**Target:** MHKIVLYAIQGEVSCFVHVMLNALDMHARGWDVRVVVEGQAIKAVPVVAGSGHTMRPLFEKARDAGLFAGACKACASIQRVAEEVEATGLELIGDMGGHPAMGEWIERGYTVITM
**Starting binder:** QSYPERLSEKLNRYASNLTEENKRLFFEAMAELERFVRENPGTPEGLEGRRVAREQAFFFSVAMAMQQ

This is the structural model for those sequences.
């Protein structure tokens, strides 16, 4: 059983789309996969989830499958998109001073992949 | 609003609802954008157009696959 957490960090929307494609692929393989969004990728969330965005159905599919563990609370606050991110249905998380600690995932037996 | 931005909004609109007409309109708008890029090599607007074209082509391919 593979246990993977994908940290979406890069700010380009295409990078975030690749995170979602891989999360859905890993999920379809029966793996335990989670997605954490932080860094510059936090801004991609409301963009992709926007009503006119081509990739909105992809985002909804990943979200509705329960793949998002959450989005960095501190990153969302600093970049002034916290309310927008929450409106997409993602939880704001950050047990490490407002940031979601990778060490917690490692202790739970997850392999962390950053993208 | 730049010309690549205007075309990007059209491309998103067409690819968000993949009727046969919107697929045709997507390819027409993409052709317009590609011509703009060829006619404006190395300018900021031409570089923006190239990025938009690559991104929108990728999004379109994903949207088509999800249409299944």
């Amino acid at each position: 059983m593979h246990k993977i957490v994908l940290y979406a960090i890069q700010g380009e929307v295409s990078c975030f789309v690749h995170v979602m494609l891989n999360a859905l692929d890993m999920h379809a393989r029966g793996w335990d996969v989670r997605v954490v969004v932080e860094g510059q990728a936090i801004k991609a969330v409301p963009v992709v989830a926007g009503s006119g965005h081509t990739m909105r159905p992809l985002f909804e599919k990943a979200r509705d499958a329960g793949l998002f563990a959450g989005a960095c609370k501190a990153c969302a606050s600093i970049q002034r998109v916290a309310e927008e991110v929450e409106a997409t249905g993602l939880e704001l998380i950050g047990d490490m001073g407002g940031h979601p600690a990778m060490g917690e995932w490692i202790e739970r037996g997850y392999t962390v992949i950053t993208m | 609003q730049s010309y690549p931005e205007r075309l990007s909004e059209k491309l998103n609109r067409y690819a968000s609802n993949l009727t046969e007409e919107n697929k045709r309109l997507f390819f027409e708008a993409m052709a317009e954008l590609e011509r703009f890029v060829r006619e404006n090599p190395g300018t900021p607007e031409g570089l923006e157009g190239r990025r938009v074209a690559r991104e929108q082509a990728f999004f379109f391919s994903v949207a088509m696959a999800m249409q299944q």

The target is a cytoplasmic protein from Nitratidesulfovibrio, and the sequence shown may be only one of its domains. The binder is a 68-residue minibinder. Its structures, and the verdicts on whether each change helps or harms binding, are computed, not measured.

The site on the target has two characters. Its helices offer a largely greasy surface: Val13, Val17, Leu21, Met55, Pro57 and Leu58, with Ser14, His18 and Lys61 among them. Beside this lies a more polar loop, Gly52, His53 and Thr54.

The starting binder meets the site with two helices. On helix 1, Asn12 hydrogen-bonds to Thr54, Ala15 rests against the same residue, and Ser16 hydrogen-bonds to the backbone of Gly52. On helix 3, Phe58 covers Ser14, Val17, His18 and Leu21, while Phe59 covers Val13, Val17, His53, Thr54 and Met55. Further along, Val62 meets Leu21 and Met55, and Met66 meets Pro57 and Leu58.

## Mutant 1: positions 3, 58 and 63

This mutant carries three mutations: tyrosine 3 to leucine on helix 1, and phenylalanine 58 to leucine and alanine 63 to arginine on helix 3. The predicted effect is positive, and the mutant becomes the working design. Leu58 keeps Ser14, Val17 and His18 but gives up Leu21. Ala63 only grazes Thr54 and Met55; Arg63 lies against both and Pro57 too, and its side chain hydrogen-bonds to the backbone of Thr54. The longer, polar side chain probably helps by reaching more of the target, though the three mutations are not separated. Residue 3 has no lasting contact with the target in either form.

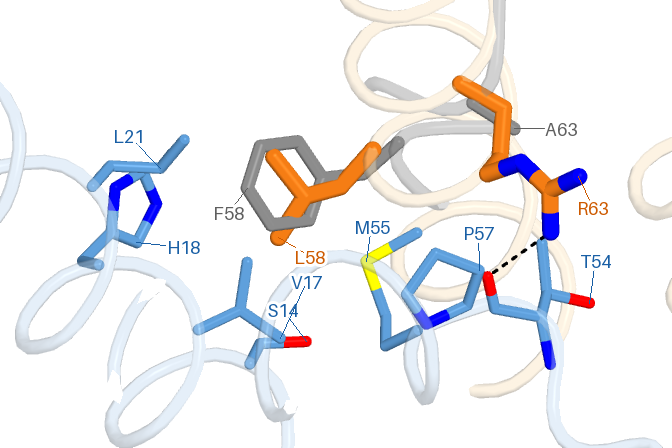
Phenylalanine 58 to leucine and alanine 63 to arginine, old side chains in gray and new in orange, beside target residues Ser14, Val17, His18, Leu21, Thr54, Met55 and Pro57 in blue. Only one of the repeated predictions is pictured each time, with dashes for its possible hydrogen bonds; a bond that most other predictions lack is treated as absent in the text.

## Mutant 2: positions 55, 59 and 66

Three helix 3 residues change: glutamate 55 to threonine, phenylalanine 59 to methionine and methionine 66 to glutamine. Predicted binding is far weaker, and the working design stays as it was. Before the change, Phe59 spans Val13, Val17, His53, Thr54 and Met55, Met66 covers Pro57 and Leu58, and Glu55 makes only light contact with Val13 and Ser14. The mutant has no reliable predicted placement, so its new contacts cannot be read. One likely factor is the loss of greasy surface at 66, where glutamine is polar, but the mutations were tested together.

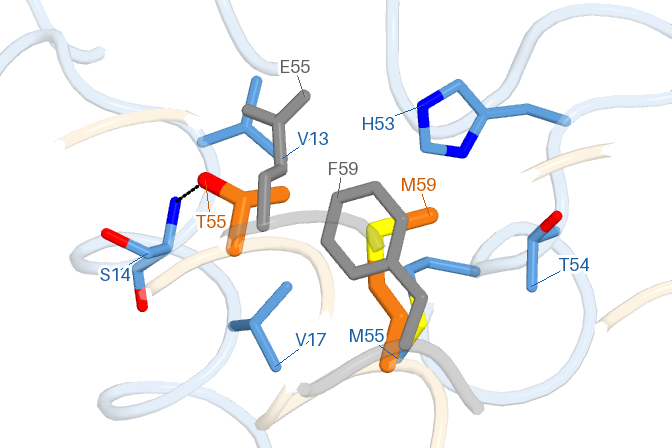
Phenylalanine 59 to methionine and glutamate 55 to threonine, near target residues Val13, Ser14, Val17, His53, Thr54 and Met55.

## Mutant 3: positions 59 and 63

Here phenylalanine 59 becomes tyrosine and arginine 63 becomes isoleucine. The predicted effect is strongly negative, and neither mutation is kept. Tyrosine preserves the aromatic ring of Phe59 but adds a hydroxyl to a side chain surrounded by Val13, Val17, His53, Thr54 and Met55. Isoleucine cannot make the side-chain hydrogen bond that Arg63 gives to the backbone of Thr54. Either change could plausibly contribute; the model finds no dependable pose that would tell them apart.

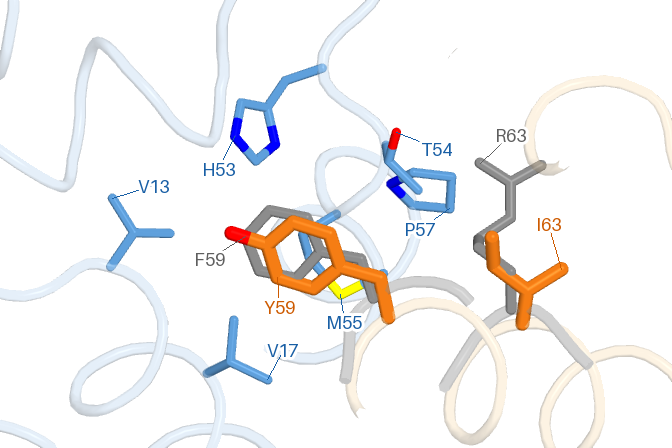
Phenylalanine 59 to tyrosine and arginine 63 to isoleucine, near target residues Val13, Val17, His53, Thr54, Met55 and Pro57.

## Mutant 4: positions 15 and 58

Alanine 15 on helix 1 is changed to serine, and leucine 58 on helix 3 to methionine. Predicted binding is stronger, and both mutations enter the working design. Ala15 has only a slight contact with Thr54, whereas Ser15 hydrogen-bonds to it through both side chain and backbone. Met58 touches the same three residues as Leu58: Ser14, Val17 and His18. Around them, Asn12 trades two of its hydrogen bonds to Thr54 for closer packing against it, and Arg63 no longer lies against that residue. The new serine hydroxyl is a reasonable source of the gain, but the pair was not split.

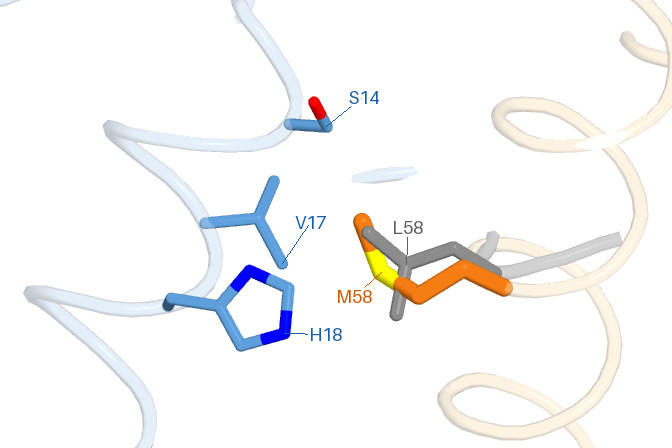
Leucine 58 to methionine, beside target residues Ser14, Val17 and His18.

## Mutant 5: positions 17 and 58

Asparagine 17, in the loop after helix 1, becomes aspartate, and methionine 58 returns to leucine. The predicted effect is again positive, and this mutant is the new working design. The contacts do not explain why. Residue 17 has no lasting contact with the target before or after, and Leu58 meets the same Ser14, Val17 and His18 that Met58 did. Aspartate does bring a negative charge, but nothing shows how that would matter here.

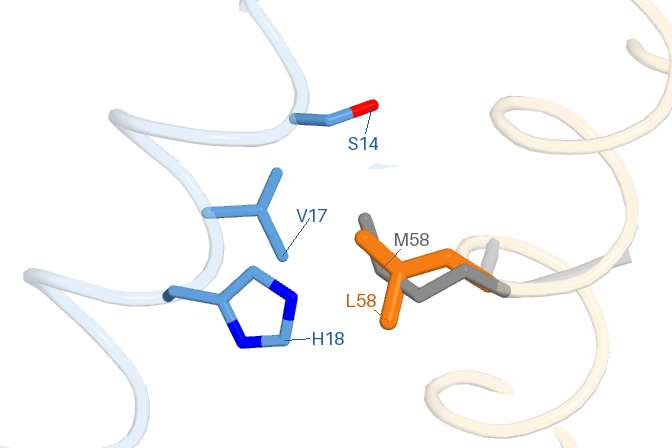
Methionine 58 to leucine, beside target residues Ser14, Val17 and His18.

## Mutant 6: positions 62 and 66

Two greasy helix 3 residues change: valine 62 to leucine and methionine 66 to glycine. Predicted binding is much weaker, so the working design is retained. Val62 sits against Leu21, Met55 and Leu58, and Met66 against Pro57 and Leu58. Glycine has no side chain with which to cover those last two residues, which probably costs binding. What the larger Leu62 does is unclear, since the mutant's pose cannot be trusted.

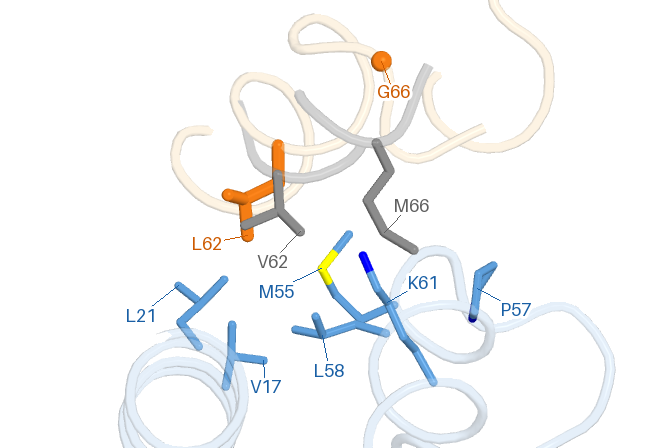
Valine 62 to leucine and methionine 66 to glycine, near target residues Val17, Leu21, Met55, Pro57, Leu58 and Lys61.

## Mutant 7: positions 47 and 63

Leucine 47 is mutated to arginine and arginine 63 to histidine, both on helix 3. The predicted effect is strongly negative, and the mutant is set aside. Position 47 lacks a stable target contact in either form. His63 looks adequate by itself: it keeps the hydrogen bond to the backbone of Thr54, adds one to Thr54's side chain, and stays against Met55. Across on helix 1, however, Asn12 loses its hydrogen bonds to the backbones of Gly52 and Thr54, and Ser15 loses its own to Thr54. The weakening may reflect that lost polar network, though which mutation disturbs it is unknown.

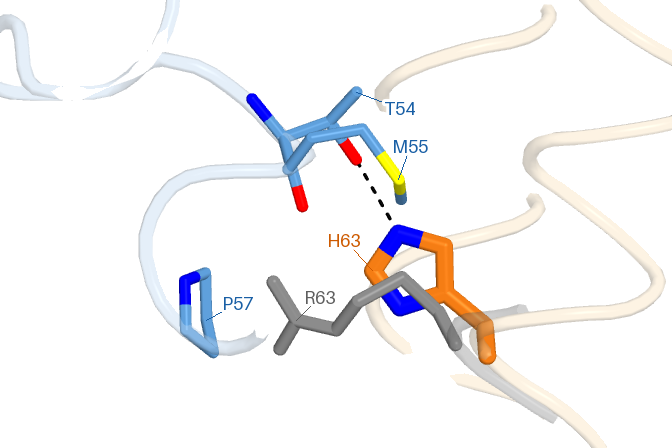
Arginine 63 to histidine, near target residues Thr54, Met55 and Pro57.

## Mutant 8: positions 15 and 59

Serine 15 goes back to alanine, and phenylalanine 59 becomes leucine. Predicted binding is far weaker, and the working design is unchanged. Alanine lacks the hydroxyl with which Ser15 hydrogen-bonds to Thr54. Leucine is greasy like phenylalanine but smaller and not aromatic, so it probably covers less of the surface formed by Val13, Val17, His53, Thr54 and Met55. With no firm pose, the two losses cannot be weighed against each other.

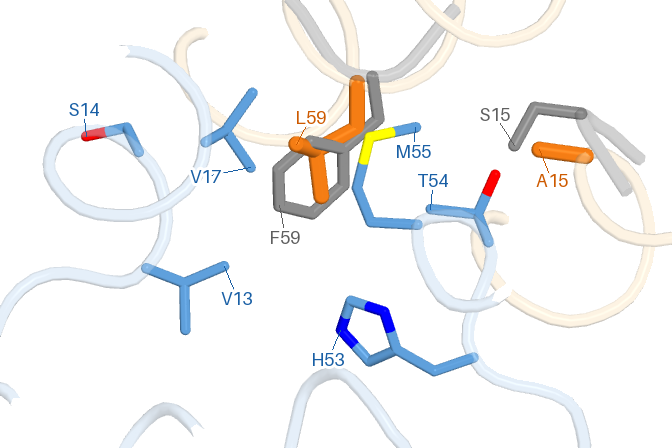
Phenylalanine 59 to leucine and serine 15 to alanine, near target residues Val13, Ser14, Val17, His53, Thr54 and Met55.

## Mutant 9: positions 12, 58 and 59

Asparagine 12 becomes methionine, leucine 58 becomes phenylalanine, and phenylalanine 59 becomes leucine. The predicted effect is strongly negative; none of the three is carried forward. This time the contacts are readable. Leu59 reaches only Thr54 and Met55, having lost Val13, Val17 and His53. Met12 lies against His53 and Thr54 but gives up the side-chain hydrogen bonds Asn12 made to the backbones of Gly52 and Thr54. Phe58 holds Ser14, Val17 and His18, as leucine did. Ser16 gains hydrogen bonds to those two loop backbones, apparently without making up the difference. The smaller residue at 59 is a likely contributor.

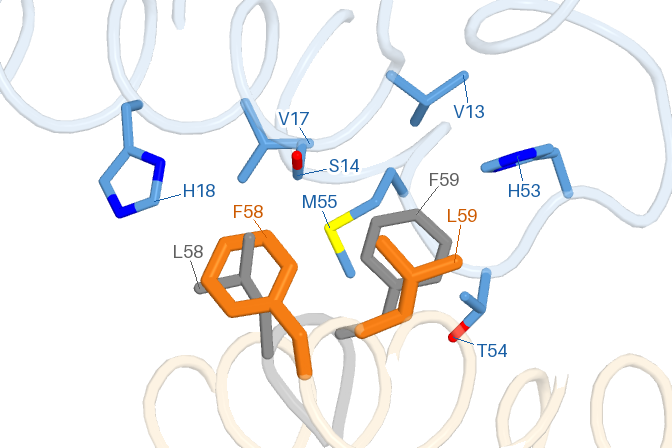
Phenylalanine 59 to leucine and leucine 58 to phenylalanine, near target residues Val13, Ser14, Val17, His18, His53, Thr54 and Met55.

## Mutant 10: positions 15 and 63

Serine 15 is changed to asparagine and arginine 63 to serine. Predicted binding is much weaker, and the working design stands. Asn15 leans against Thr54 but no longer hydrogen-bonds to it. Ser63 makes only faint contact with Thr54 and Met55, and the hydrogen bond from Arg63 is gone, probably because serine is too short to replace it. Asn12 also loses its contacts with Gly52 and Thr54, so the whole polar edge thins out.

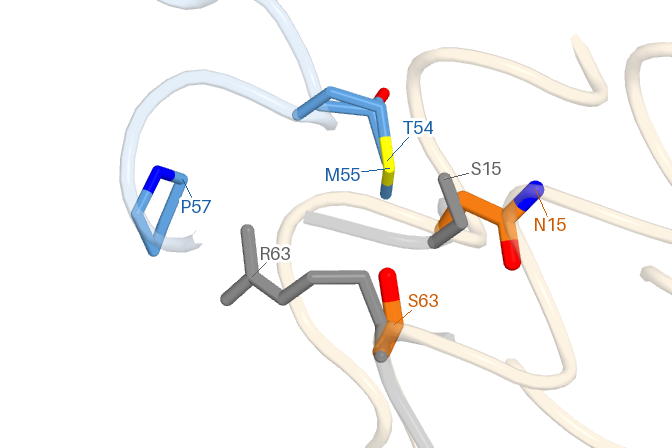
Arginine 63 to serine and serine 15 to asparagine, near target residues Thr54, Met55 and Pro57.

## Mutant 11: positions 15, 58 and 59

The three mutations are serine 15 to glutamine, leucine 58 to glutamate and phenylalanine 59 to leucine. The predicted effect is strongly negative, and all three are dropped. Leu58 lies against Ser14, Val17 and His18; glutamate would put a negative charge where a greasy side chain had been, a probable cost. Ser15's hydrogen bond to Thr54 and Phe59's broad contact are altered as well, and the prediction gives no secure view of what replaces them.

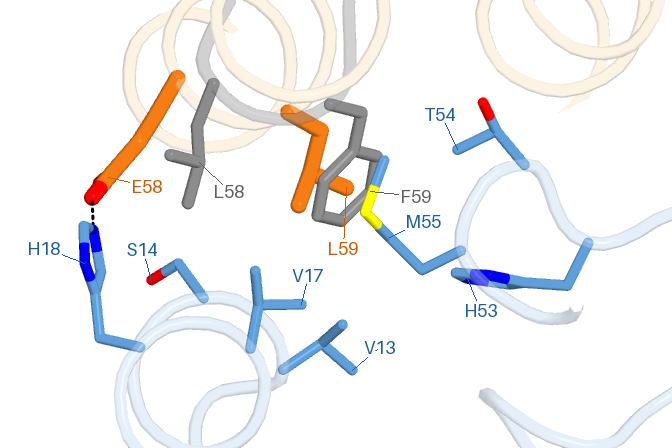
Phenylalanine 59 to leucine and leucine 58 to glutamate, near target residues Val13, Ser14, Val17, His18, His53, Thr54 and Met55.

## Mutant 12: positions 55 and 62

Glutamate 55 is replaced by lysine, and valine 62 by phenylalanine. Predicted binding is far weaker, leaving the working design in place. Glu55 has just a light touch on Val13 and Ser14, and lysine reverses its charge. Val62 fits against Leu21, Met55 and Leu58, where phenylalanine is considerably bulkier. That extra size may be hard to accommodate, but no trustworthy pose confirms it.

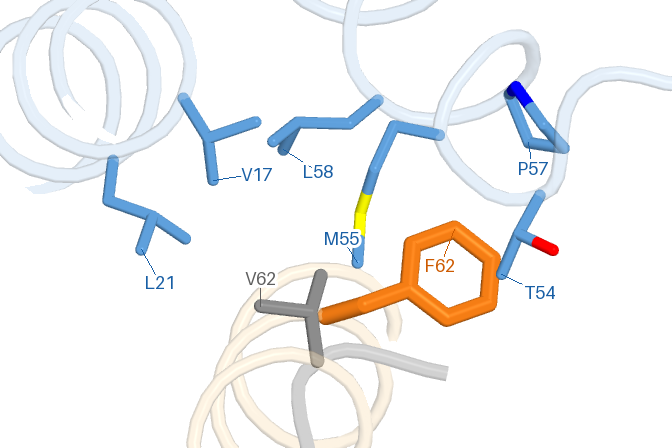
Valine 62 to phenylalanine, near target residues Val17, Leu21, Thr54, Met55, Pro57 and Leu58.

## Mutant 13: positions 16 and 59

Serine 16 becomes alanine and phenylalanine 59 becomes glycine. The predicted effect is strongly negative, and the mutant goes no further. Ser16 hydrogen-bonds to Thr54, which alanine's side chain cannot do. Glycine removes the entire side chain that covers Val13, Val17, His53, Thr54 and Met55, probably the heavier loss. The mutant's own contacts remain unresolved.

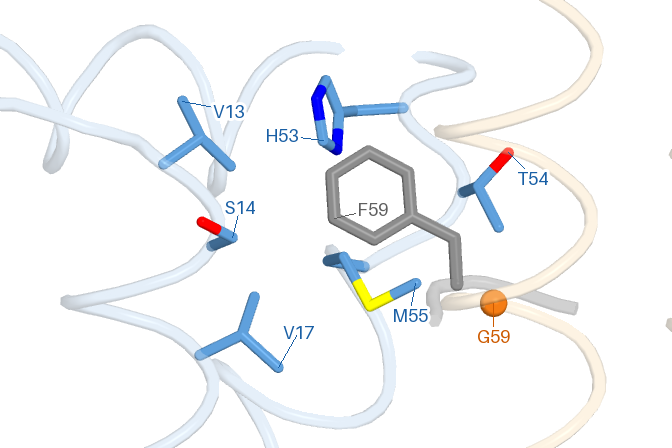
Phenylalanine 59 to glycine, near target residues Val13, Ser14, Val17, His53, Thr54 and Met55.

## Mutant 14: positions 15, 16 and 62

Serine 15 changes to leucine, serine 16 to histidine and valine 62 to isoleucine. Predicted binding is much weaker, and the working design remains. Ile62 keeps all of valine's partners: Leu21, Met55 and Leu58. The visible damage is on helix 1. Leu15 scarcely meets Thr54, His16 has no stable contact, and both serine hydrogen bonds vanish. Asn12 gains one to Thr54's side chain but loses those to the backbones of Gly52 and Thr54. Losing polar contacts around Thr54 is the likeliest reason.

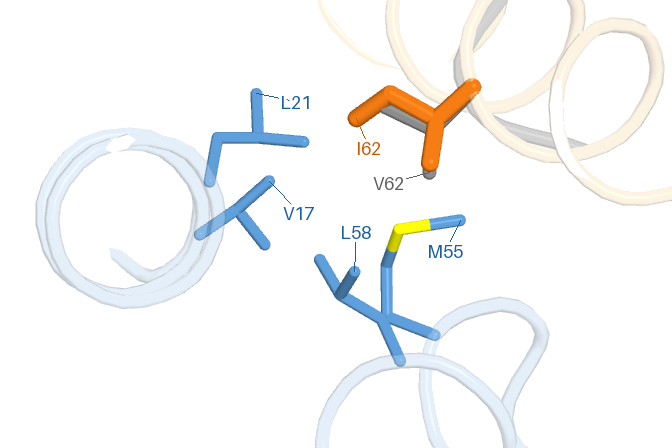
Valine 62 to isoleucine, beside target residues Val17, Leu21, Met55 and Leu58.

## Mutant 15: positions 16 and 55

Serine 16 is mutated to alanine and glutamate 55 to serine. Predicted binding is weaker, though not drastically so, and neither mutation is kept. Ala16 still rests against Thr54 but cannot replace the hydrogen bond from serine's side chain, which may account for the loss. Ser55 retains a light touch on Ser14 and loses the one on Val13.

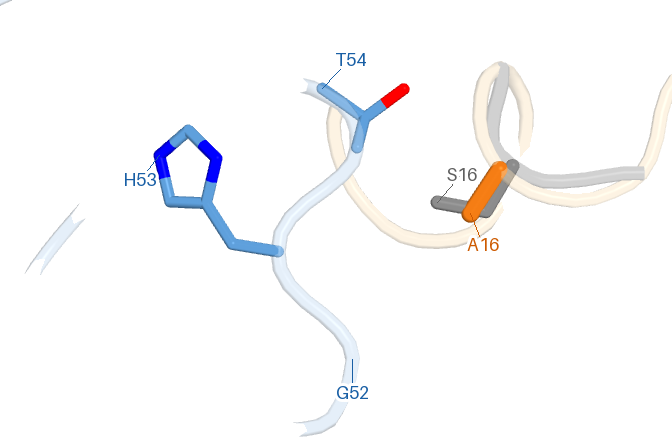
Serine 16 to alanine, near target residues Gly52, His53 and Thr54.

## Mutant 16: positions 59 and 63

Phenylalanine 59 becomes leucine and arginine 63 becomes tyrosine. The predicted effect is strongly negative, and the working design is kept. Leucine offers less surface than phenylalanine to Val13, Val17, His53, Thr54 and Met55. Tyrosine swaps arginine's positive charge for an aromatic ring at the residue that hydrogen-bonds to the backbone of Thr54 and lies on Met55. The smaller side chain at 59 probably contributes, but the new arrangement is not reliably predicted.

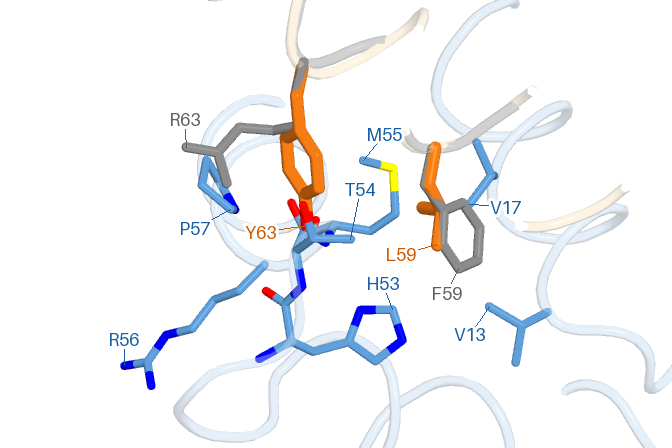
Phenylalanine 59 to leucine and arginine 63 to tyrosine, with the variant laid onto the earlier design's pose, near target residues Val13, Val17, His53, Thr54, Met55, Arg56 and Pro57.

## Mutant 17: positions 12, 63 and 66

Asparagine 12 is changed to tyrosine, arginine 63 to histidine and methionine 66 to aspartate. Predicted binding is far weaker, and the working design is not altered. Asn12 hydrogen-bonds to the backbones of Gly52 and Thr54, Arg63 to that of Thr54, and Met66 covers Pro57 and Leu58. Aspartate places a charge against those two greasy residues, a likely penalty. No dependable pose shows how the three mutations share the loss.

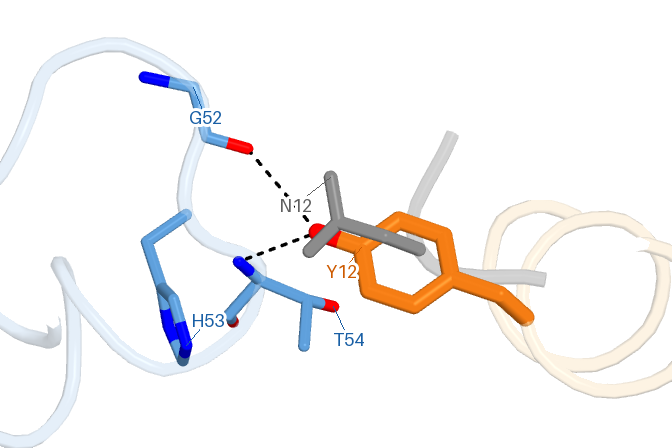
Asparagine 12 to tyrosine, near target residues Gly52, His53 and Thr54.

## The final design and what the site favors

The best design is the fifth mutant, which differs from the start by Leu3, Ser15, Asp17, Leu58 and Arg63. Its predicted binding is far stronger than the starting binder's.

**Final binder:** QSLPERLSEKLNRYSSDLTEENKRLFFEAMAELERFVRENPGTPEGLEGRRVAREQALFFSVRMAMQQ

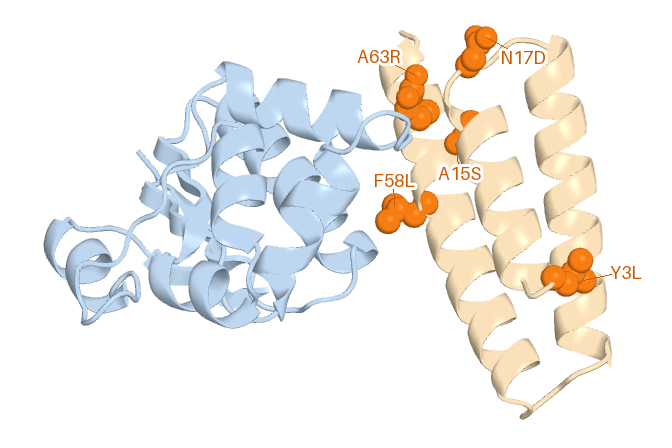
The whole final complex, with the target in pale blue, the binder in pale orange, and the side chains that differ from the start as orange spheres.

The predictions favor a greasy strip on binder helix 3 flanked by polar contacts to the target's Gly52–Thr54 loop. Phenylalanine at 59 is the broadest contact, and every mutant that replaces it, with methionine, tyrosine, leucine or glycine, is predicted to bind far more weakly. Each carried other mutations, but the pattern is consistent. Position 58 suits a medium-sized greasy residue: leucine and methionine both appear in improved designs, while glutamate appears only in a much weaker one. Valine at 62 and methionine at 66 are best kept; no replacement tried at either was favored, though none was tested alone.

Around Thr54, the predictions favor small, polar serines at 15 and 16, asparagine at 12 and arginine at 63. Substitutes at these positions often coincide with lost hydrogen bonds. Histidine at 63 can keep its own bond, yet both mutants carrying it fare much worse, so one preserved contact is no guarantee.

The things to avoid are charge or missing side chains against the greasy patch, a smaller residue at 59, and greasy replacements for the polar residues facing Thr54. The benefits of Leu3 and Asp17 remain unproven, since neither touches the target steadily and neither was tried alone.